# Reshaping a Helical Minibinder Against Synechococcus Aldehyde Decarbonylase

The target is aldehyde decarbonylase from the cyanobacterium *Synechococcus*, an enzyme that helps turn fatty aldehydes into hydrocarbons. The sequence used here may be one domain of it.

Target sequence: MKTINYYSSAYRTAFSHINGVVIMGETHAAQHFQKLAKAIHQDHDELMALAAMEARHARDFVGCGRELGITAAIPMARRLFQPLHSHFCTALKGGCLVRPMVIQGLIIECFAIAAYHCYLPVADPYAKKITAKVIDDEHLHLNYAERWLKANFAEQQEVIAECCRTELATTMTILKELWQHLVAIGIDPAEVVAEFVSLFNDTLIAIGFHQNRARAIGAAAIARALA

The binder is an 86-residue minibinder built mainly from helices, with a tail that is almost entirely arginine.

Starting design: MSEAELIEELIEEKLDSEPPKEFFKILNAQPNLEEAVKVFKEALSKLIEEGEFIEAAILIGFFILWLVEYYKKKRERRRRRRRRRR

Predicted starting complex, target first:
Amino acid sequence: MKTINYYSSAYRTAFSHINGVVIMGETHAAQHFQKLAKAIHQDHDELMALAAMEARHARDFVGCGRELGITAAIPMARRLFQPLHSHFCTALKGGCLVRPMVIQGLIIECFAIAAYHCYLPVADPYAKKITAKVIDDEHLHLNYAERWLKANFAEQQEVIAECCRTELATTMTILKELWQHLVAIGIDPAEVVAEFVSLFNDTLIAIGFHQNRARAIGAAAIARALA
Amino acid sequence: MSEAELIEELIEEKLDSEPPKEFFKILNAQPNLEEAVKVFKEALSKLIEEGEFIEAAILIGFFILWLVEYYKKKRERRRRRRRRRR
């Protein structure tokens, strides 16, 4: 586990898939925060700044693939993200802010933090430097979502819970498709899930959920995805 | 109320009970997170295989509690290491 052969055919194929997903996820995140900025006028400048960070991250991760001479599997990544992206856009067009915020600001940000933390120990030197900086920025994105959801908790808590149940299940489908690729680049996907659920649970409590309910929301959604 | 909401309510009710001492004892005996996750996955897989879906969800809920404590300890160790490097 300590030594990674970045030149093996198996590594390069898996990296192409994971790098493509990371680039697409960051690209969608930039678009999503721009759309939120237009809808949440009071936070426009802050949300535009978050969008700019995500666009920079997408470019940085393109550089990670270029450094290894690996072409990112963008068409596959676009296909995998299409359900979450469609859910985000449809909900926002329909006037709902909670579902978009849960999808991008809570679920995706928690997964990004967890995945990038698990990636750091096995990353090549170029990617390690990039990933470490990105993690700091992803915490800023999660912190915004926590503040917004907390401010809306009293009136929207049942909608927040419903969005968590449905969109976490959708997101777990993506992780299942990536499972073998993560293993092949040295990431333990079960460890990613473990870190994700810890962070997600802590964030739900910070938003206003009682601790038992926060655990139940996550547990029910994960159990449903495993059936 | 949806089926998912009913299942969530049942799980919430069960999570008010005392955490399983034996499960936490086994997890705490593991040398690191990777090994603790393996123990959890094995237990979870058995419940899924047996069709014990509600019990699987309850196990996940208690594992989340254990993880929260694990990461609190990890943050405390990181703060201590930072102070020593000065």

How this design sits on the target is uncertain: the model gives no placement that can be trusted, so no residue can be assigned a reliable partner. Each step below applies one or two mutations to the reference, meaning the best design so far, and the result replaces the reference only if it is predicted to be better. Structures and effects on binding alike are computed, not measured in any experiment.

## Step 1: Ile64 to Leu and Leu67 to His

Both mutations fall in helix 4 of the binder. Ile64 and Leu67 are oily residues, but without a dependable pose their partners on the target are unknown.

The modelled interface deteriorates, and the starting design stays the reference. The variant has no trustworthy pose either, so contacts cannot explain the result. Ile64 to Leu is a mild change, whereas Leu67 to His puts a polar ring in place of an oily chain; the pair was tested together, so neither can be blamed alone.

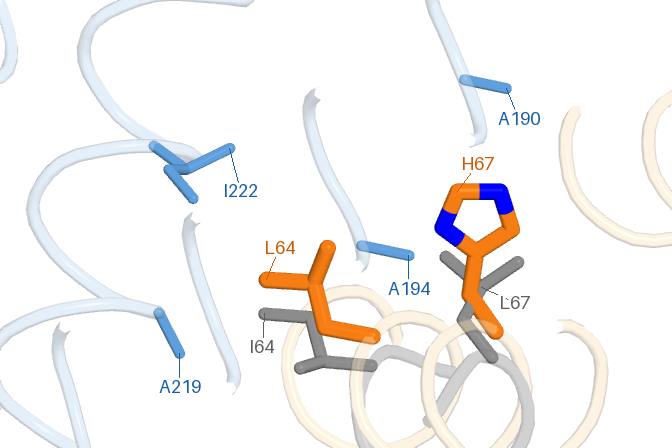
Ile64 to Leu and Leu67 to His, with the old side chains in gray, the new ones in orange and target residues Ala190, Ala194, Ala219 and Ile222 in blue. The close-ups each come from a single predicted structure, whose polar contacts are dashed; only those that persist from model to model count as bonds in the text.

## Step 2: Leu33 to Phe

Leu33 lies in helix 3 of the binder. The mutation keeps the side chain oily but makes it larger and aromatic. What Leu33 touches in the reference cannot be said.

With Phe33 the modelled interface deteriorates, and the reference is unchanged. No reliable contacts appear for the new ring, so the cause stays open.

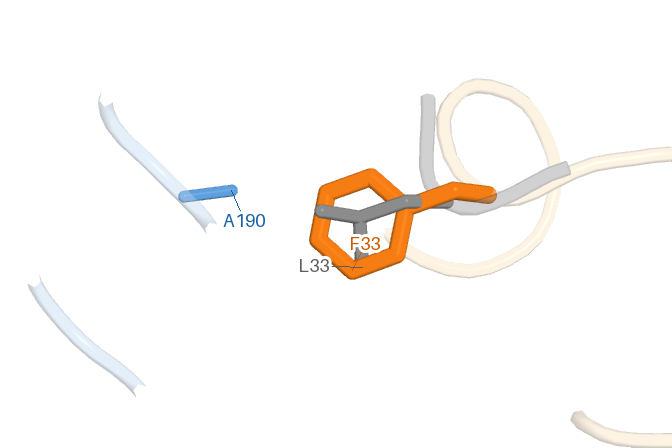
Leu33 to Phe in the binder, drawn with target residue Ala190.

## Step 3: Glu12 to Phe

Glu12 is in helix 1 of the binder. Here a negative charge gives way to a large aromatic ring. Again, the reference offers no dependable partner for the old residue.

The prediction is a deterioration, so Glu12 stays. Phe12 has no reliable placement. Losing the negative charge may matter, but no contact shows it at this stage.

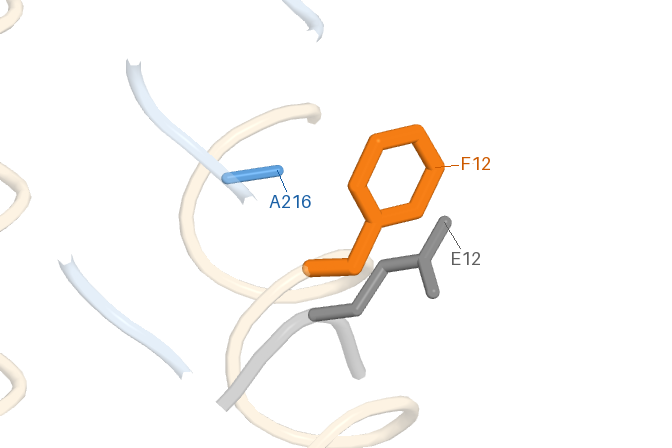
Glu12 to Phe in the binder, drawn with target residue Ala216.

## Step 4: Gly61 to Arg

Gly61, in helix 4 of the binder, has no side chain at all. The mutation installs a long, positively charged one. The surroundings of Gly61 are not known with confidence.

Arg61 makes the modelled interface worse, and the reference keeps its glycine. One possible reason is size, since a long side chain needs room that glycine does not, but the uncertain pose cannot confirm this.

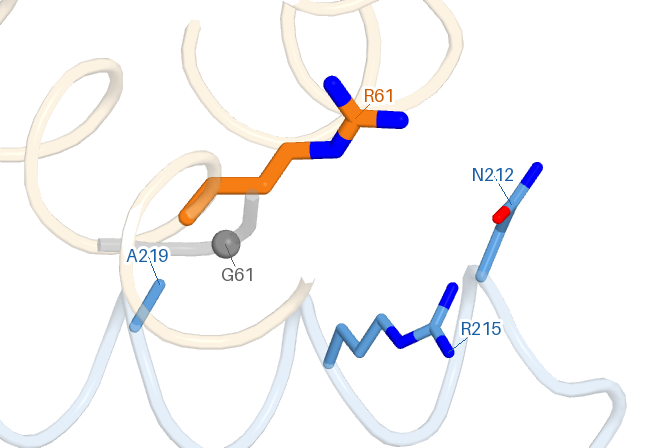
Gly61 to Arg in the binder, drawn with target residues Asn212, Arg215 and Ala219.

## Step 5: Val37 to Leu and Leu65 to Phe

Val37 belongs to helix 3 of the binder and Leu65 to helix 4. Both mutations enlarge an oily side chain, and neither old residue has an established partner.

Together they cause the modelled interface to deteriorate, so neither is kept. The new side chains cannot be placed reliably, and the result does not separate one mutation from the other.

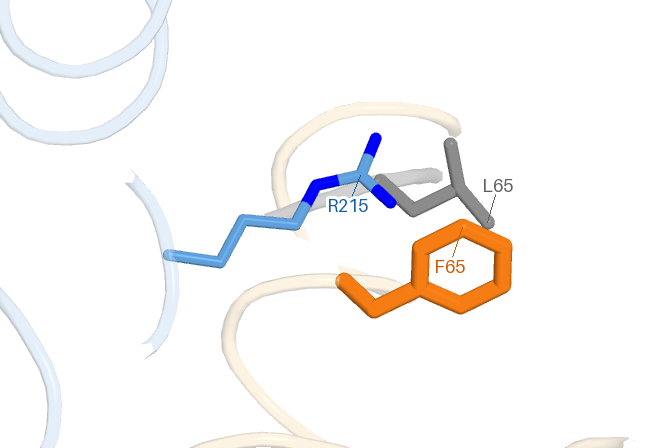
Leu65 to Phe in the binder, drawn with target residue Arg215.

## Step 6: Glu3 to Val and Arg80 to Ser

Glu3 sits near the start of helix 1 of the binder, and Arg80 near the end of helix 4, in the arginine-rich tail. Each mutation removes a charge, one negative and one positive. The contacts of both old residues are unknown.

The modelled interface improves greatly, and the design with Val3 and Ser80 becomes the reference. It now has a confident pose, with binder helices 1 and 4 against the target. Yet Val3 only grazes target Arg224, and Ser80 makes no lasting contact, so direct contacts do not account for the size of the gain. Nor can it be divided between the two mutations.

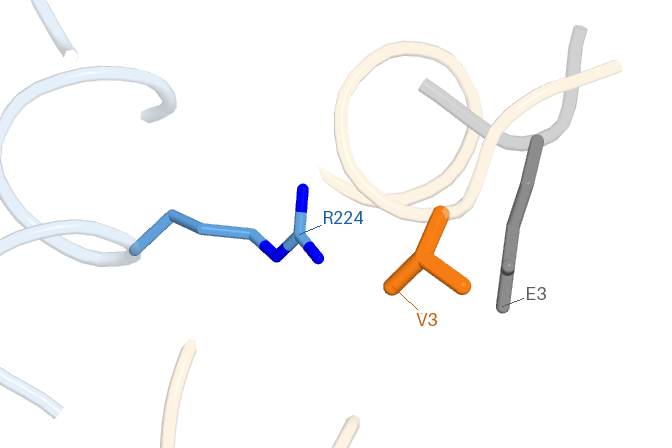
Glu3 to Val in the binder, drawn with target residue Arg224.

## Step 7: Glu8 to Met

With a confident pose, old contacts can be read. Glu8, in helix 1 of the binder, forms salt bridges with target Arg165 and Arg213 and lies against target Ala216, Ile217 and Ala220. Met keeps a fairly long side chain but carries no charge.

A large deterioration of the modelled interface follows, and Glu8 remains in the reference. The variant loses its confident pose, so Met8 has no contacts to report. The likely reason is that an uncharged residue cannot answer the positive charge of the target's arginines.

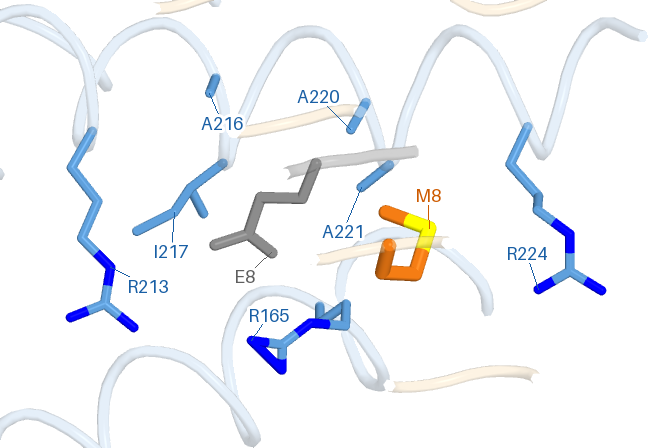
Glu8 to Met in the binder, drawn with target residues including Arg165, Arg213, Ala216, Ile217 and Ala220.

## Step 8: Glu5 to Thr and Tyr71 to Phe

Glu5, in helix 1 of the binder, rests against target Arg165. Tyr71, in helix 4, hydrogen-bonds to target Asp188 and lies against target Glu191 and Ala194. The first mutation removes a negative charge; the second removes only a hydroxyl group.

The modelled interface becomes much worse, leaving the reference as it was. The confident pose is lost along with the contacts at both positions. Phe cannot supply the hydroxyl needed for Tyr71's hydrogen bond, which may contribute, but the loss of Glu5 could as well.

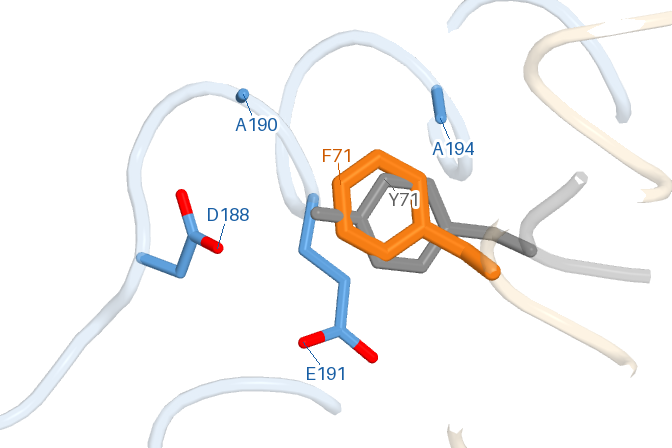
Tyr71 to Phe in the binder, drawn with target residues Asp188, Ala190, Glu191 and Ala194.

## Step 9: Ile60 to Met and Val68 to Met

Both residues are in helix 4 of the binder. Ile60 touches target Ala223 and Ala227, while Val68 touches target Ala194, Val197 and Ser198. Met is oily like both of them, but longer and more flexible.

The modelled interface is essentially unchanged, and the mutations are not carried forward. Met60 keeps Ala223 but loses Ala227; Met68 keeps Val197 and Ser198 but loses Ala194. Elsewhere, binder Arg75 gains contact with target Glu195. The shared oily character of the old and new residues probably explains why so little changes.

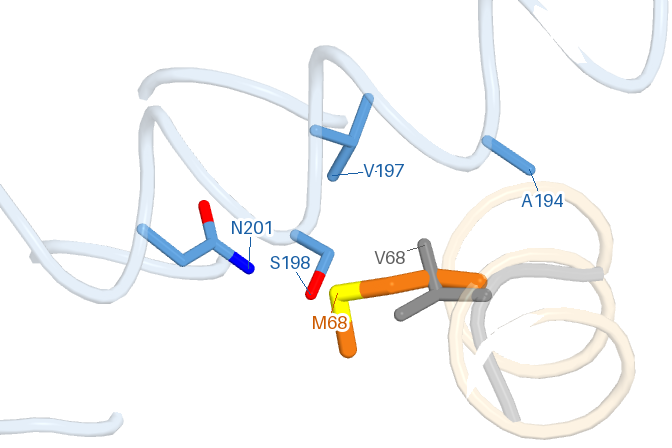
Val68 to Met in the binder, drawn with target residues Ala194, Val197, Ser198 and Asn201.

## Step 10: Ile60 to Arg

The reference still has Ile60, in contact with target Ala223 and Ala227. This mutation places a long, positively charged side chain at the same point in helix 4.

The modelled interface improves, and Arg60 joins Val3 and Ser80 in the reference. Arg60 retains Ala227 and gives up Ala223. Nearby, binder Ile64 now meets target Ala219, and Tyr71 adds Asp188 and Ala190 to the surfaces it lies against, although binder Ile7 loses target Ala220. Arginine's long carbon chain can plausibly still touch an alanine, while the new contacts elsewhere may supply part of the gain.

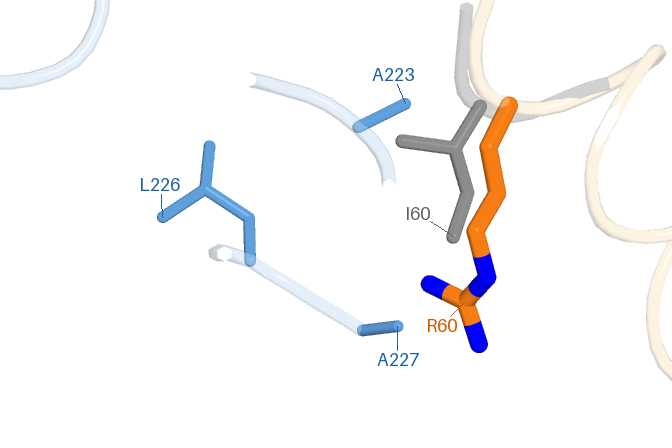
Ile60 to Arg in the binder, drawn with target residues Ala223, Leu226 and Ala227.

## Step 11: Arg75 to Gln

In helix 4 of the binder, Arg75 lies against target Glu195 and forms a salt bridge with it. Gln is polar but shorter and uncharged.

Much of the predicted quality is lost: the modelled interface deteriorates sharply, and Arg75 stays. Gln75 makes only slight contact with target His117 and Glu195, and binder Tyr71 no longer lies against target Asp188. Gln cannot form a salt bridge, the probable main cost.

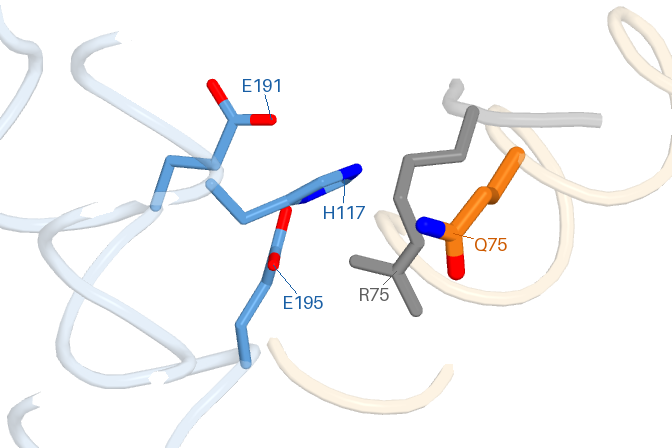
Arg75 to Gln in the binder, drawn with target residues His117, Glu191 and Glu195.

## Step 12: Lys41 to Gln and Glu52 to Lys

Lys41 is in helix 3 of the binder and Glu52 in a loop. Neither has a lasting contact with the target. One mutation removes a positive charge; the other reverses a negative one.

Even so, the modelled interface deteriorates greatly, and the reference stands. Gln41 and Lys52 also stay clear of the target. Contacts shift elsewhere: binder Ile64 loses target Ala219, Leu65 loses Arg215 and Tyr71 loses its packing on Asp188, while Ile7 gains Ala220 and Glu8 gains a salt bridge with Arg213. Why changes away from the interface should cost so much is not clear from the contacts.

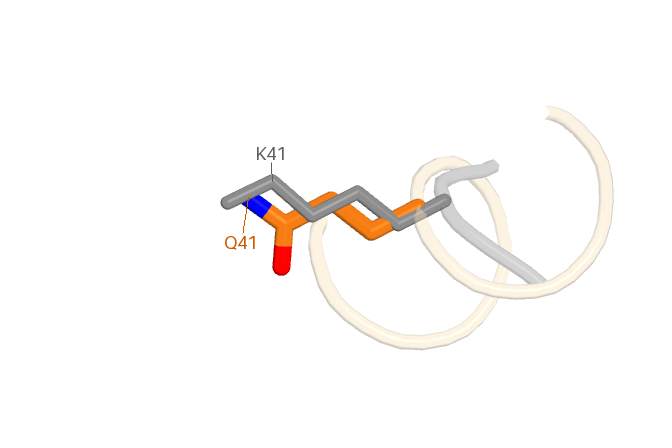
Lys41 to Gln in the binder, with no target residue near enough to be drawn.

## Step 13: Ala4 to Gly and Ile11 to Leu

Both positions are in helix 1 of the binder. Ala4 touches target Arg165 and Arg224, and Ile11 lies against target Ala216 and Ala220. The mutations trim one side chain to nothing and change the branching of the other.

The modelled interface deteriorates, so neither mutation is adopted. Gly4 has only faint contact with target Arg165, Ala220 and Arg224. Leu11 keeps its old partners and adds target Ala219, while binder Ile7 gains Ala220 and Tyr71 loses its packing on Asp188. The mixed contacts give no clear reason.

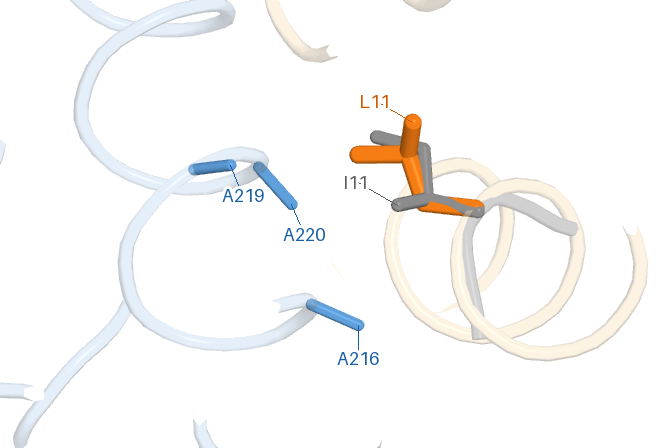
Ile11 to Leu in the binder, drawn with target residues Ala216, Ala219 and Ala220.

## Step 14: Ile7 to Val and Glu13 to Lys

Also in helix 1 of the binder, Ile7 just reaches target Ala220, and Glu13 has no lasting contact. The first mutation shortens an oily chain slightly; the second reverses a charge.

The modelled interface becomes far worse, and the reference is retained. Val7 loses the faint contact with the target, Lys13 makes none, and binder Tyr71 no longer lies against target Asp188. These changes look too small to explain so large a loss, and the two mutations cannot be separated.

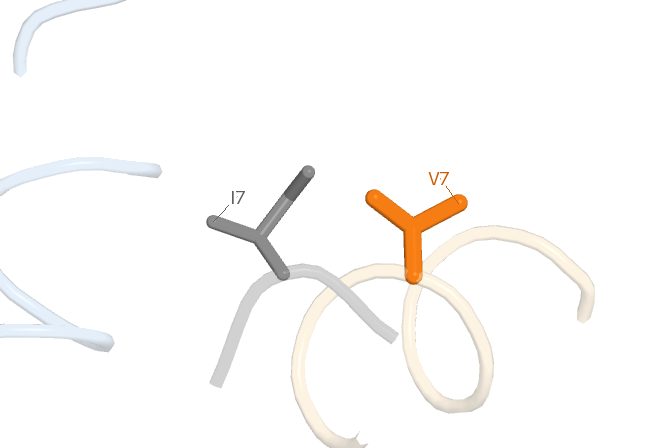
Ile7 to Val in the binder, with no target residue near enough to be drawn.

## Step 15: Ala4 to Gly

This step tests alone a mutation that was paired with Ile11 to Leu in Step 13. Ala4 lies against target Arg165 and Arg224, and Gly removes its small methyl group.

The modelled interface holds about level, and Ala4 is kept. Gly4 still comes lightly near both arginines, and so small a loss of side chain may simply matter little. By comparison, the deterioration in Step 13 probably depends on Leu11, alone or in combination with Gly4.

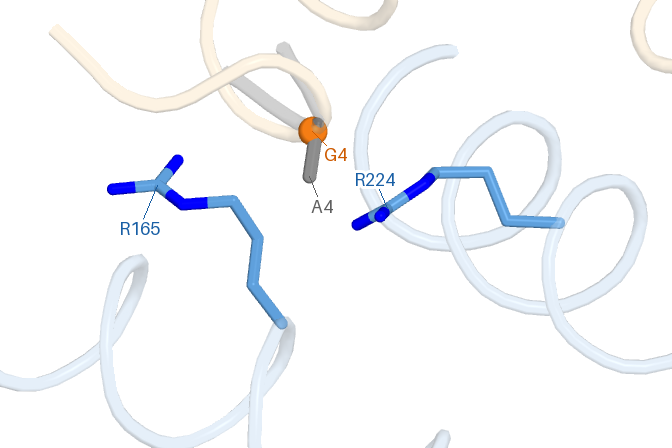
Ala4 to Gly in the binder, drawn with target residues Arg165 and Arg224.

## Step 16: Tyr71 to Gln

Tyr71 hydrogen-bonds to target Asp188 and lies against target Asp188, Ala190, Glu191 and Ala194. Gln can still form hydrogen bonds but has no aromatic ring.

The modelled interface deteriorates severely, and Tyr71 stays. The confident pose disappears, so no contacts can be given for Gln71. Since this mutation was made alone, the loss can be assigned to it, and the missing ring is a likely reason.

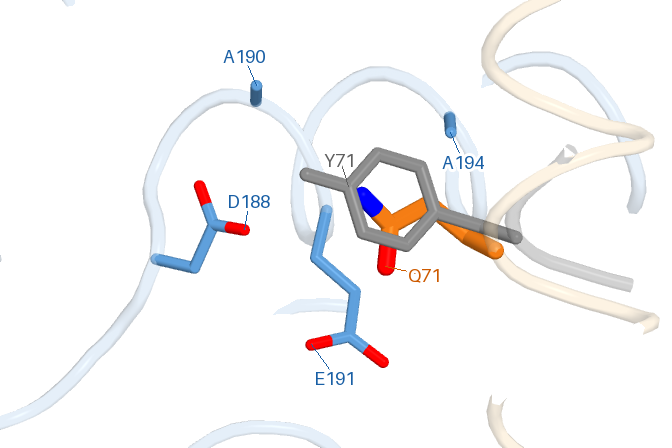
Tyr71 to Gln in the binder, drawn with target residues Asp188, Ala190, Glu191 and Ala194.

## Step 17: Glu5 to Tyr and Val68 to Trp

Glu5, in helix 1 of the binder, rests against target Arg165. Val68, in helix 4, touches target Ala194, Val197 and Ser198. Both replacements are large and aromatic.

Again the modelled interface is much worse, and the reference does not change. Tyr5 still touches Arg165. Trp68 keeps Val197 and Ser198 and adds a hydrogen bond to Ser198, but it loses Ala194, and binder Ile64 loses target Ala219. Trp's bulk may disturb the neighbouring contacts, though Tyr5 may share the blame.

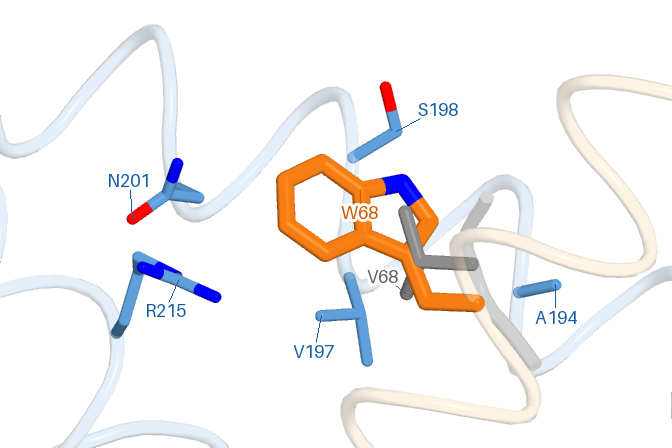
Val68 to Trp in the binder, drawn with target residues Ala194, Val197, Ser198, Asn201 and Arg215.

## Step 18: Glu8 to Arg

In the present reference, Glu8 forms a salt bridge with target Arg165 and lies against target Ala216 and Ile217. The mutation reverses its charge.

The modelled interface deteriorates greatly, so Glu8 is retained. Arg8 finds a salt bridge with target Glu162, but it also lies against target Arg165 and Arg224, which carry the same charge. Binder Glu5 loses Arg165, and Tyr71 loses its packing on Asp188. Repulsion between like charges probably outweighs the new salt bridge.

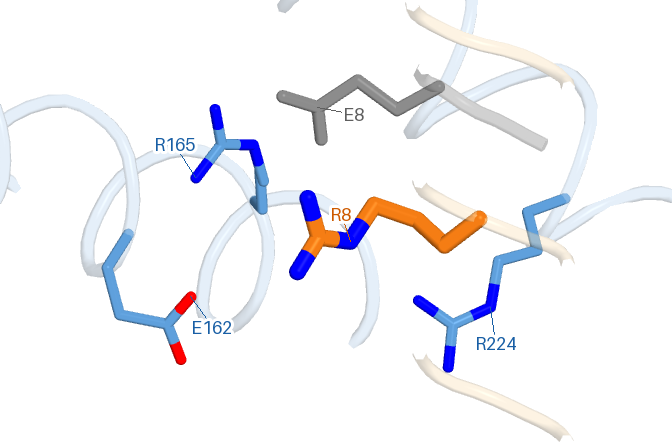
Glu8 to Arg in the binder, drawn with target residues Glu162, Arg165 and Arg224.

## The Final Design

The best design overall is the reference from Step 10, carrying Glu3 to Val, Arg80 to Ser and Ile60 to Arg. Its predicted interface is far better than that of the starting design, and its pose is confident.

Final design: MSVAELIEELIEEKLDSEPPKEFFKILNAQPNLEEAVKVFKEALSKLIEEGEFIEAAILRGFFILWLVEYYKKKRERRRSRRRRRR

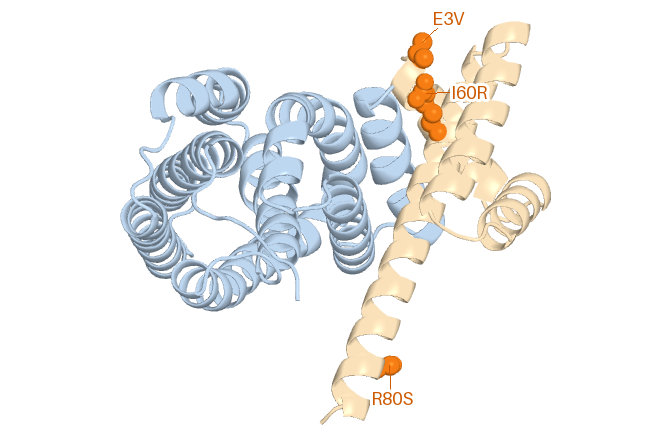
The whole final complex, with the target in pale blue, the binder in pale orange and the side chains that differ from the start as orange spheres.

## What This Target Wants from a Binder

The predictions favor a binder that sets two helices against the target and matches its charges. On helix 1, position 8 needs a negative side chain facing target Arg165: both Met and Arg are heavily penalized there. Glu5 touches the same arginine, but its replacements were tested only alongside other mutations, so its own importance is less certain.

On helix 4, position 71 calls for tyrosine. Gln alone is very costly, and Phe fares badly too, though paired with a change at Glu5. Position 75 favors a positive charge to pair with target Glu195, which Gln cannot replace.

Between these charged points, the target offers small and oily residues. Ile11, Ile64 and Val68 meet them with modest oily side chains. At position 68, Met is tolerated and Trp appears risky, both judged from paired mutations. Position 60, near target Ala227, accepts Met in such a pair and does better with Arg, while position 4 tolerates Gly.

What the predictions advise against is placing positive charge beside the target's arginines, or removing the partners of its acidic residues. Residues away from the interface also deserve caution: the paired changes at positions 41 and 52 are costly, and those at 3 and 80 very helpful, for reasons the contacts do not reveal.